# Mutating a minibinder against an ArsR family regulator

The target is a DNA-binding transcriptional regulator of the ArsR family, from Alphaproteobacteria.

Target sequence: MDETSALTAFAALSNESRLRVVKALVEAGPDGLSAGEIAERLGATPSRASFHLSALADAGLVTSTKQSRSVRYAVRFEAMGGLARYLLEDCCKGNATARSCCG

Starting binder sequence: SFAEFEGITKEELREFLRENREEIRKGAERLARRAEGDPPESETMRKALRTFMELVDILIDEDD

Predicted structure:
């Protein structure tokens, strides 16, 4: 995963509402939740929940699947792994420039 | 861009996170320090990394 993609994903997580959405999806597991279910859990409108879900999907943090007549969202476990790997590699041995690599 | 983890199961991800949690935490701290420059952007990045570590801990502990 490149740095731009990782920073985009981390930036998407820096919003309180989107954080609450992601936490709910992690708890729901691979079956996921609809935007209506997310809205109900957050006390938000369905359109506001859909807005956050779209931002998370654009950042690569959630997947959407059309199931019958509704769209369900789930956390992308691959994305969680990729971000963790990015941080792991950024924690490499110390570097004289310090700004380019981990110690 | 997530090819390394394509098809990863929840259990496999949890094991990976458990095995590497300390090094992931160190990486997040270093990235947060590297983003320290203009306060609004550094604060945003620090919050994002703190949030990610919270999600890591949730994923690790989900099967109490």
């Amino acid at each position: 995963m490149d740095e731009t993609s990782a920073l985009t994903a981390f930036a998407a997580l820096s919003n309180e509402s989107r954080l609450r959405v992601v936490k709910a999806l992690v708890e729901a597991g691979p079956d996921g939740l609809s935007a209506g279910e997310i809205a109900e859990r957050l006390g938000a409108t369905p359109s506001r929940a859909s807005f956050h879900l779209s931002a998370l999907a654009d950042a690569g943090l959630v997947t959407s699947t059309k199931q019958s007549r509704s769209v369900r969202y789930a956390v992308r476990f691959e994305a969680m792994g990729g971000l963790a790997r990015y941080l792991l590699e950024d924690c490499c041995k110390g570097n004289a420039t310090a700004r380019s690599c981990c110690g | 861009s997530f090819a390394e983890f394509e098809g990863i199961t929840k259990e496999e991800l949890r094991e990976f996170l458990r095995e590497n949690r300390e090094e992931i935490r160190k990486g997040a701290e270093r990235l947060a320090r590297r983003a320290e420059g203009d306060p609004p952007e550094s604060e945003t990045m620090r919050k994002a990394l703190r949030t990610f570590m919270e999600l890591v801990d949730i994923l690790i502990d989900e099967d109490d």

All structures here are computed, so every effect on binding is a prediction rather than a measurement.

## E4D/L13F/L49I

Problem: Does E4D/L13F/L49I reduce predicted binding to the target?

Solution: Yes, it reduces it, and the starting design stays. The binder's Asp4, in the N-terminal loop, keeps the salt bridge to target Arg85. In helix 1, Phe13 adds target Gly81 to its contacts with Phe77 and Met80, while in helix 2, Ile49 still meets target Phe10. These largely preserved contacts do not explain the decline.

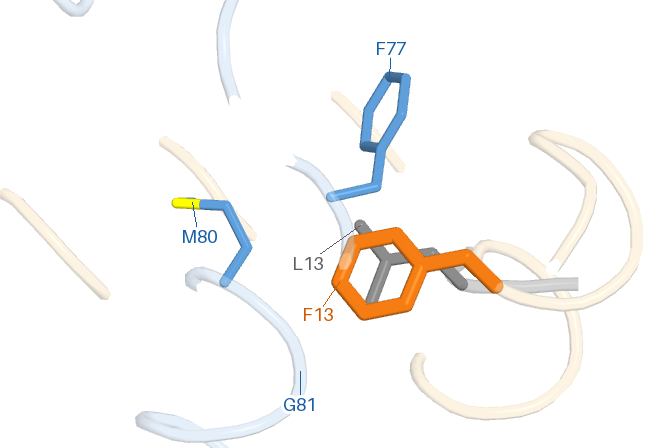
L13F beside target Phe77, Met80 and Gly81, with the old side chain gray, the new one orange and target residues blue. In every panel, a dashed line is a polar contact in that particular model; the description keeps to bonds found in a majority of the models.

## F2Y/N20W/L55M

Problem: Would you expect F2Y/N20W/L55M to destabilise the binder–target complex?

Solution: No, predicted stability stays about the same, and the variant is set aside. The binder's loop residue Tyr2 reaches beyond target Met1 to Arg76, Glu78, Ala79 and Gly82. Trp20 in helix 1 meets target Leu88, as asparagine did. Met55 in helix 2 keeps target Val22 but trades Leu13 and Lys23 for Met80. Broader contact need not make a better design.

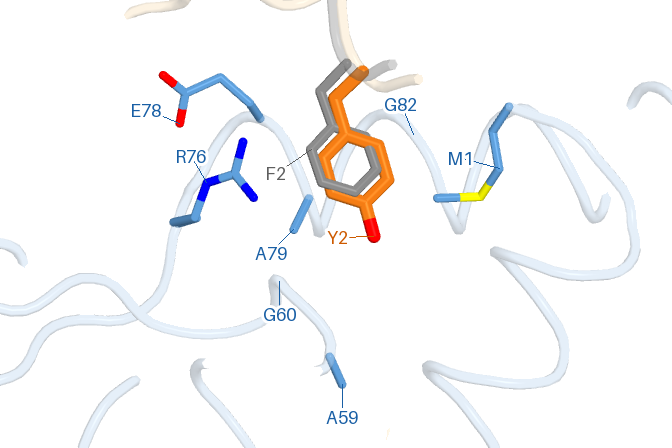
F2Y with target Met1, Arg76, Glu78, Ala79 and Gly82.

## F16W/F52K

Problem: What verdict would you give F16W/F52K for binding the target?

Solution: Strongly unfavourable; predicted binding falls sharply. In helix 2, the binder's Phe52 lies against target Phe10, Leu13, Leu83, Ala84 and Leu87. Lysine keeps only Phe10 and Leu83 and hydrogen-bonds to the target's Met80 backbone. Trp16 in helix 1 adds target Ala84 to Arg85 and Leu88. Burying a charge among nonpolar residues is probably costly, though the tryptophan may contribute.

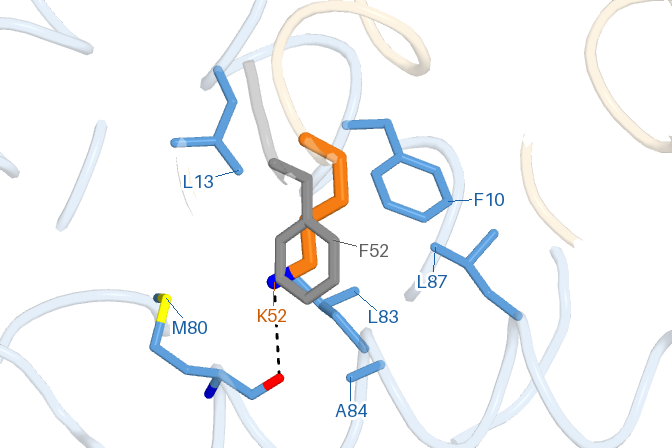
F52K among target Phe10, Leu13, Met80, Leu83, Ala84 and Leu87.

## F2W/E4N/L59I

Problem: Does F2W/E4N/L59I weaken predicted binding?

Solution: No, binding holds, without a gain to carry forward. In the binder's loop, Trp2 leaves target Met1, and uncharged Asn4 gives up the salt bridge to Arg85. Ile59 in helix 2 keeps target Met80 but loses Val26. These contacts seem individually dispensable.

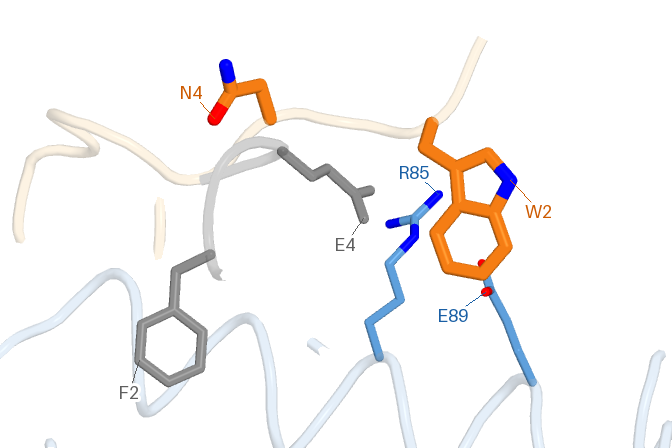
F2W/E4N near target Arg85 and Glu89, with the old binder laid onto the new pose.

## N20S/R34L/F52V

Problem: Would you expect N20S/R34L/F52V to destabilise the complex?

Solution: Yes, the model suggests it does. In the binder's helix 1, Ser20 only grazes target Leu88, and Leu34 cannot form arginine's salt bridge to Asp90. Val52 retains only target Phe10. Valine is nonpolar but probably too small to replace the ring, although all three mutations shed contacts.

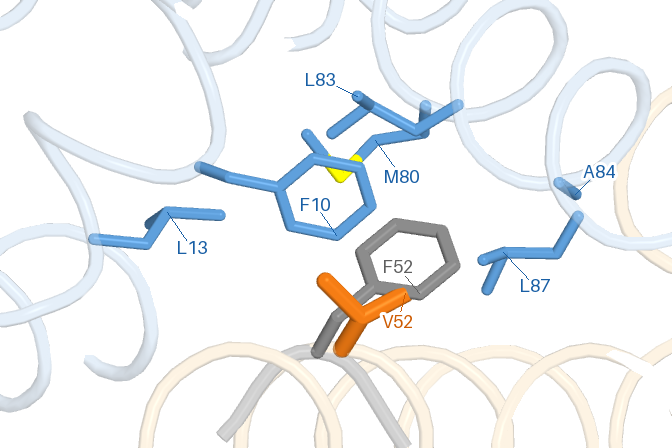
F52V with target Phe10, Leu13, Met80, Leu83, Ala84 and Leu87.

## F16I/I58S

Problem: How would you judge F16I/I58S for binding?

Solution: Neutral; predicted binding is flat, and the starting design stays. The binder's Ile16 loses contact with target Arg85 and Leu88, and Ser58 in helix 2 loses Lys23. New contacts may compensate, including a hydrogen bond from binder Lys10 to the target's Val26 backbone. An aromatic ring at position 16 appears not to be essential.

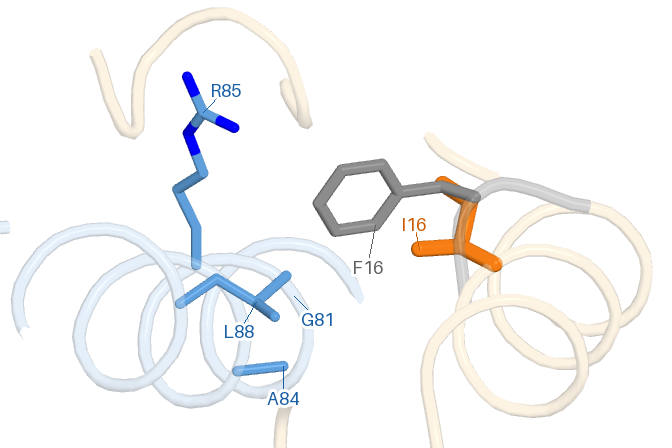
F16I near target Gly81, Ala84, Arg85 and Leu88.

## L49V/E62K

Problem: Does L49V/E62K reduce predicted binding?

Solution: No, it holds level, so neither mutation is kept. The binder's shorter Val49 no longer reaches target Phe10. In the C-terminal loop, Lys62 rests against target Glu27, which glutamate only brushed. Opposite charges should suit each other, but no net benefit appears.

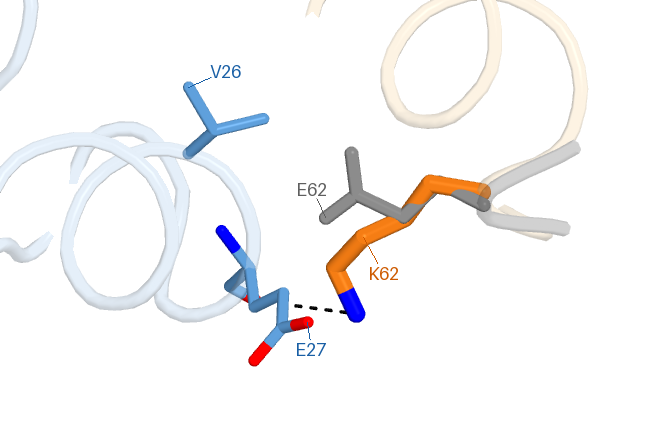
E62K beside target Val26 and Glu27.

## F5S/F52M

Problem: Is F5S/F52M likely to destabilise the complex?

Solution: Yes, predicted stability drops. The binder's loop residue Phe5 covers target Glu78, Gly81, Gly82 and Arg85, and serine loses them all. Met52 keeps target Phe10, Leu83 and Ala84 but misses Leu13 and Leu87. Either loss of an aromatic surface could be responsible.

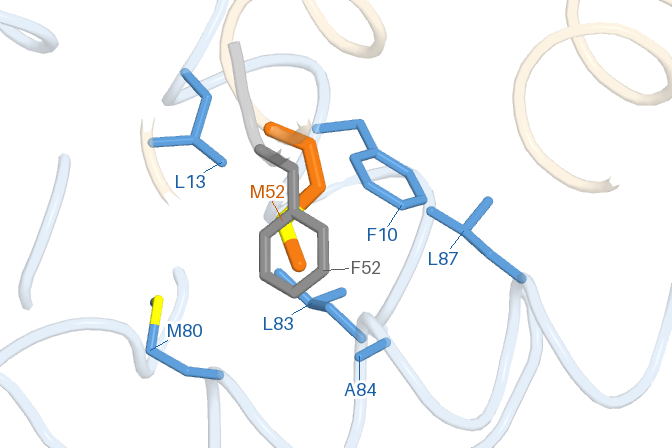
F52M among target Phe10, Leu13, Met80, Leu83, Ala84 and Leu87.

## F2L/F5L

Problem: What verdict would you give F2L/F5L?

Solution: Neutral; predicted binding hardly moves, and the pair is not adopted. The binder's Leu2 makes only glancing contact with target Met1. Leu5 keeps target Glu78 and Gly81 while losing Gly82 and Arg85. Leucine may cover enough of this surface to stand in for the ring.

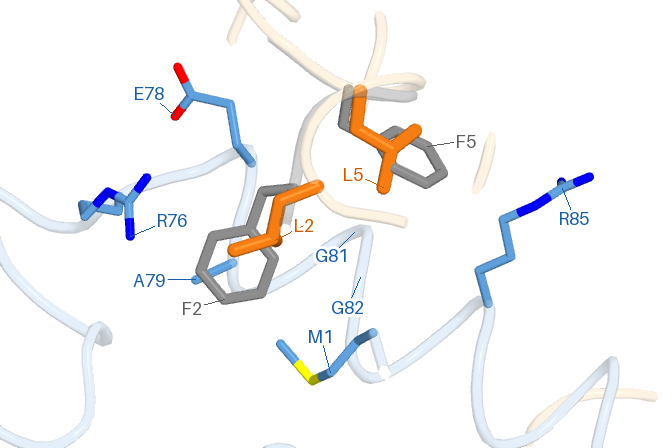
F2L/F5L with target Met1, Glu78, Gly81, Gly82 and Arg85.

## E6S/E54T

Problem: Does E6S/E54T lower predicted binding?

Solution: No, binding holds, and the starting design remains. The binder's loop position 6 skims target Glu78 with either side chain. Thr54 in helix 2 gives up the salt bridge to target Lys23, suggesting that this charge pair adds little, perhaps because water competes for it.

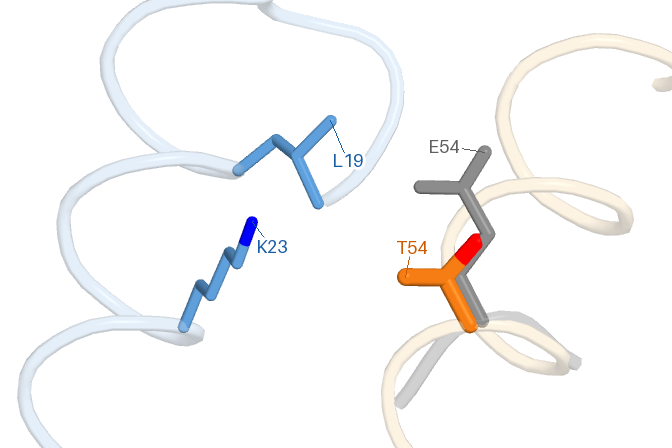
E54T near target Leu19 and Lys23.

## N20Q/F52I

Problem: Would you expect N20Q/F52I to destabilise the complex?

Solution: Yes, the modelled complex is less stable. The binder's Gln20 preserves contact with target Leu88. Ile52 keeps target Phe10 and Leu13 but loses Leu83, Ala84 and Leu87. Position 52 is the likelier cause, since a compact, branched side chain cannot span the patch as phenylalanine does.

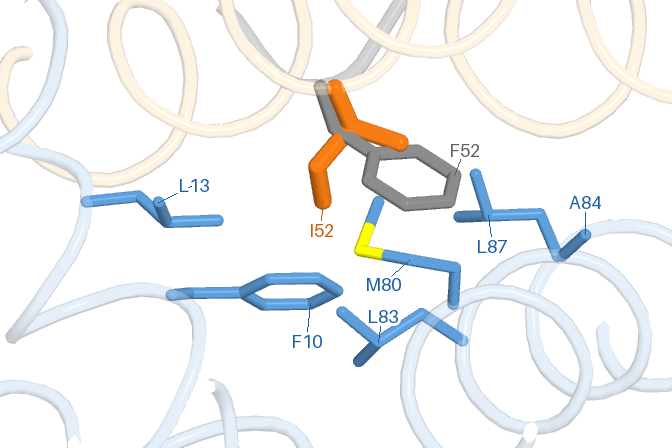
F52I with target Phe10, Leu13, Met80, Leu83, Ala84 and Leu87.

## S1G/E23D/A28Q

Problem: How would you rate S1G/E23D/A28Q for binding?

Solution: Neutral; predicted binding is essentially unchanged, so nothing is kept. The binder's terminal Gly1 stays loosely beside target Met1. In helix 1, Asp23 keeps target Leu88, and Gln28 skims Leu87 as alanine did. The mutations leave the interface much as it was.

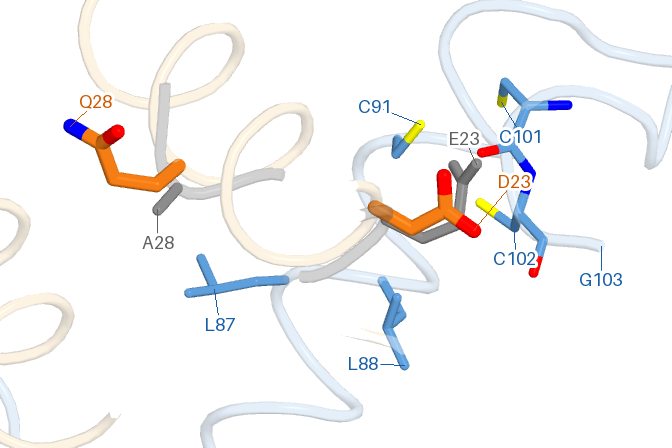
E23D/A28Q near target Leu87, Leu88 and Cys91.

## F52M/L55W

Problem: Does F52M/L55W reduce predicted binding?

Solution: Yes, it reduces it. The binder's Met52 again misses target Leu13 and Leu87. A helical turn away, Trp55 keeps target Leu13 and Val22, loses Lys23, and adds Val26, Val75 and Met80. Extra bulk here apparently does not make up for removing the ring at position 52.

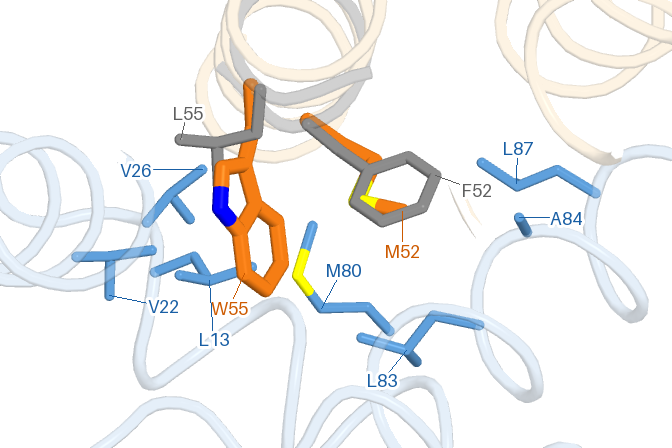
F52M/L55W with target Leu13, Val22, Val26, Met80, Leu83, Ala84 and Leu87.

## F2L/T51A/E62M

Problem: Would you expect F2L/T51A/E62M to destabilise the complex?

Solution: No, it is predicted to stabilise it, and this becomes the best design so far. The binder's Leu2 meets target Glu78 as well as Met1, and Ala51 in helix 2 keeps target Leu19. Met62 finds no lasting partner but removes a negative charge near target Glu27. Alanine also favours a helix more than threonine does. Either effect might help, but the contacts single out no cause.

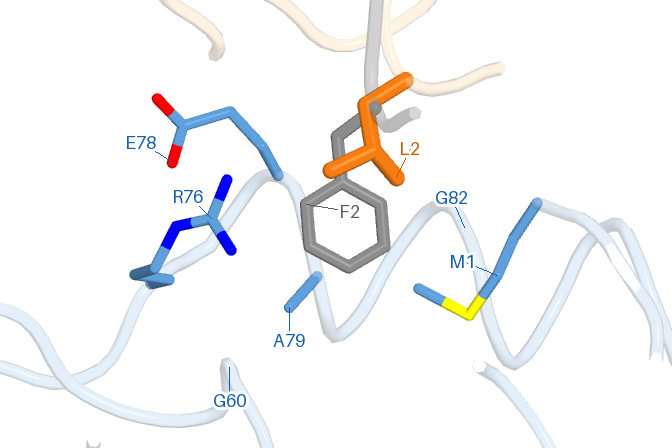
F2L with target Met1, Arg76, Glu78, Ala79 and Gly82.

## E54V/L55K

Problem: What verdict would you give E54V/L55K, added to the best design so far?

Solution: Strongly unfavourable; predicted binding drops steeply, and both mutations are discarded. The binder's Val54 loses the salt bridge to target Lys23. Lys55 keeps target Leu19 and Val22 but loses Leu13 and Lys23. Because E54T broke the same bridge with little effect, suspicion falls on the new lysine, which brings charge to a nonpolar surface near the target's own Lys23.

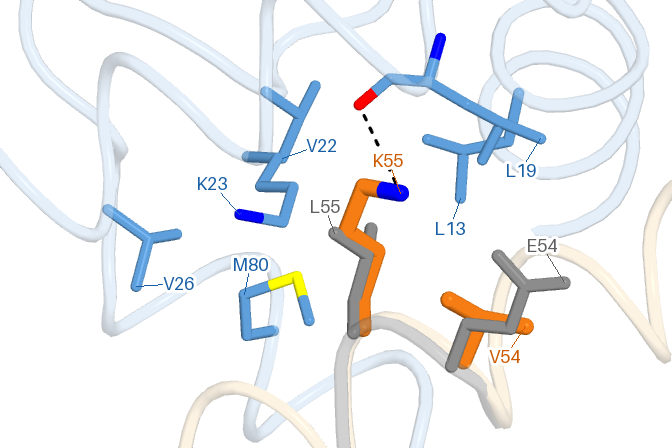
E54V/L55K with target Leu13, Leu19, Val22 and Lys23.

## F16A/R30E/A48I

Problem: Does F16A/R30E/A48I reduce predicted binding?

Solution: Yes, by a large margin. In the binder's helix 1, Ala16 loses target Arg85 and Leu88, while Glu30 loses Cys91 and puts a negative charge near Asp90. Ile48 in helix 2 meets target Phe10 and Ser14, as alanine did, but its bulk may crowd them. Binder Phe52 also loses target Leu13. The blame cannot be assigned to one mutation.

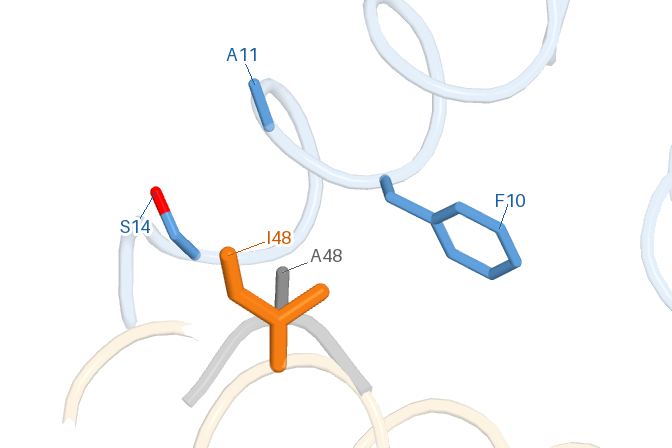
A48I against target Phe10, Ala11 and Ser14.

## A48G/D61A

Problem: Is A48G/D61A likely to destabilise the complex?

Solution: No, predicted stability rises, and this becomes the best design so far. The binder's Gly48 only brushes target Phe10, Leu13 and Ser14, but nearby, binder Thr44 gains target Ala11 and binder Met45 gains Leu7 and Phe10. Removing a methyl group may let helix 2 settle closer. Position 61 makes no lasting target contact before or after, though alanine could help by stabilising that helix.

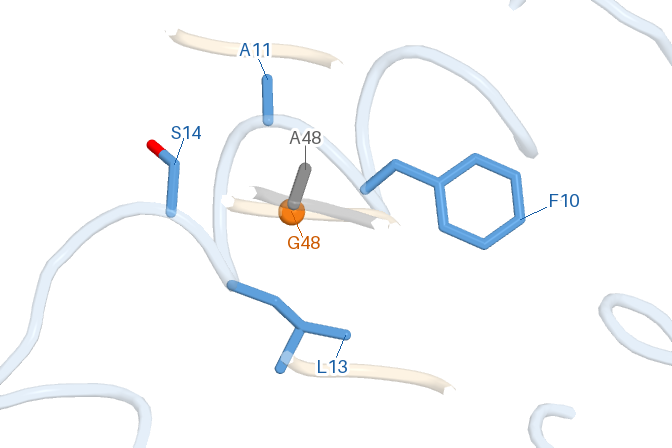
A48G beside target Phe10, Ala11, Leu13 and Ser14.

## F16S/T44I/G48S

Problem: How would you judge F16S/T44I/G48S on this updated design?

Solution: Strongly unfavourable; predicted binding goes far down, and the variant is dropped. The binder's Ser16 loses target Arg85 and Leu88, and Ile44 leaves Ala11 and merely grazes Ser14. Ser48 touches target Phe10 and hydrogen-bonds to its backbone, yet this does not rescue the variant. Crowding at position 48 and lost nonpolar bulk at position 16 are both plausible causes.

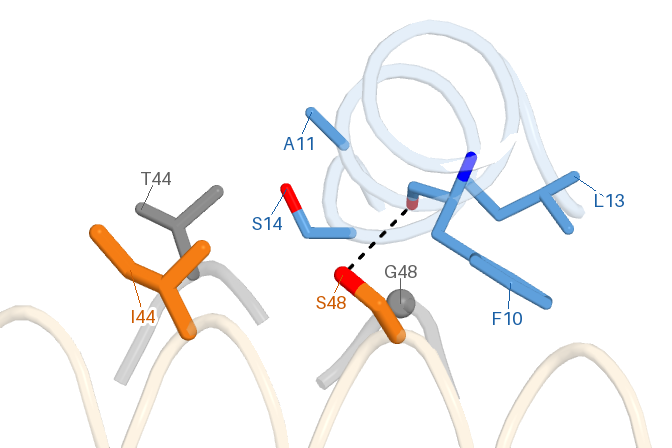
T44I/G48S with target Phe10, Ala11, Leu13 and Ser14.

## I8V/R30G/R34K

Problem: Does I8V/R30G/R34K reduce predicted binding?

Solution: No, binding holds, and the best design so far is unchanged. The binder's loop residue Val8 keeps target Phe77. Gly30 and Lys34 both give up salt bridges to target Asp90, and Gly30 also leaves Cys91. These charge pairs appear to contribute little.

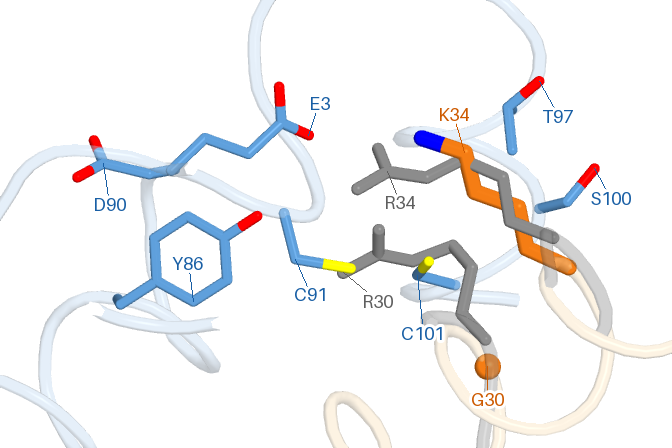
R30G/R34K with target Glu3, Asp90, Cys91 and Cys101.

## What this target wants from a binder

The best design overall carries F2L/A48G/T51A/D61A/E62M. It is predicted to bind far better than the start, and its interface is modelled with confidence.

Final binder sequence: SLAEFEGITKEELREFLRENREEIRKGAERLARRAEGDPPESETMRKGLRAFMELVDILIAMDD

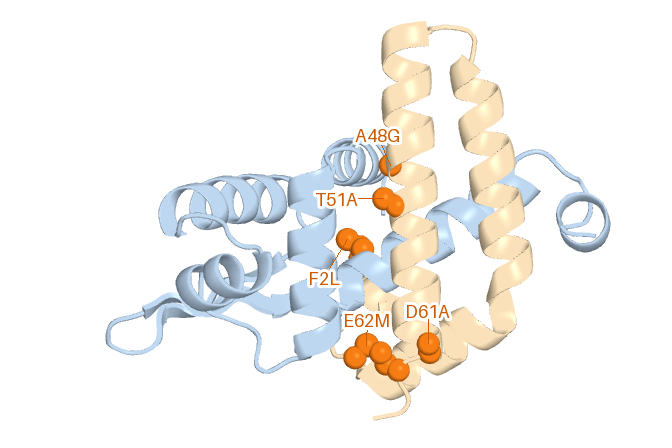
The whole final complex, with the target pale blue, the binder pale orange and side chains that differ from the start as orange spheres.

The predictions favour a nonpolar core centred on binder Phe52, which spans target Phe10, Leu13, Met80, Leu83, Ala84 and Leu87. Every variant replacing it fares worse, though each carries other mutations too. Binder position 55 suits leucine, or methionine, against target Val22 and its neighbours. Small residues seem best where helix 2 meets the target closely: glycine at binder position 48, facing target Phe10 and Ser14, and alanine at 51, facing Leu13 and Leu19.

Around this core, the models favour sizeable nonpolar side chains at binder position 5, over target Glu78 and Gly81, and at position 16, near target Arg85 and Leu88. The salt bridges to target Lys23, Arg85 and Asp90 each look expendable. The changes to avoid, on these predictions, are lysine at binder position 52 or 55, anything larger than alanine at 48, and very small residues at 5 or 16.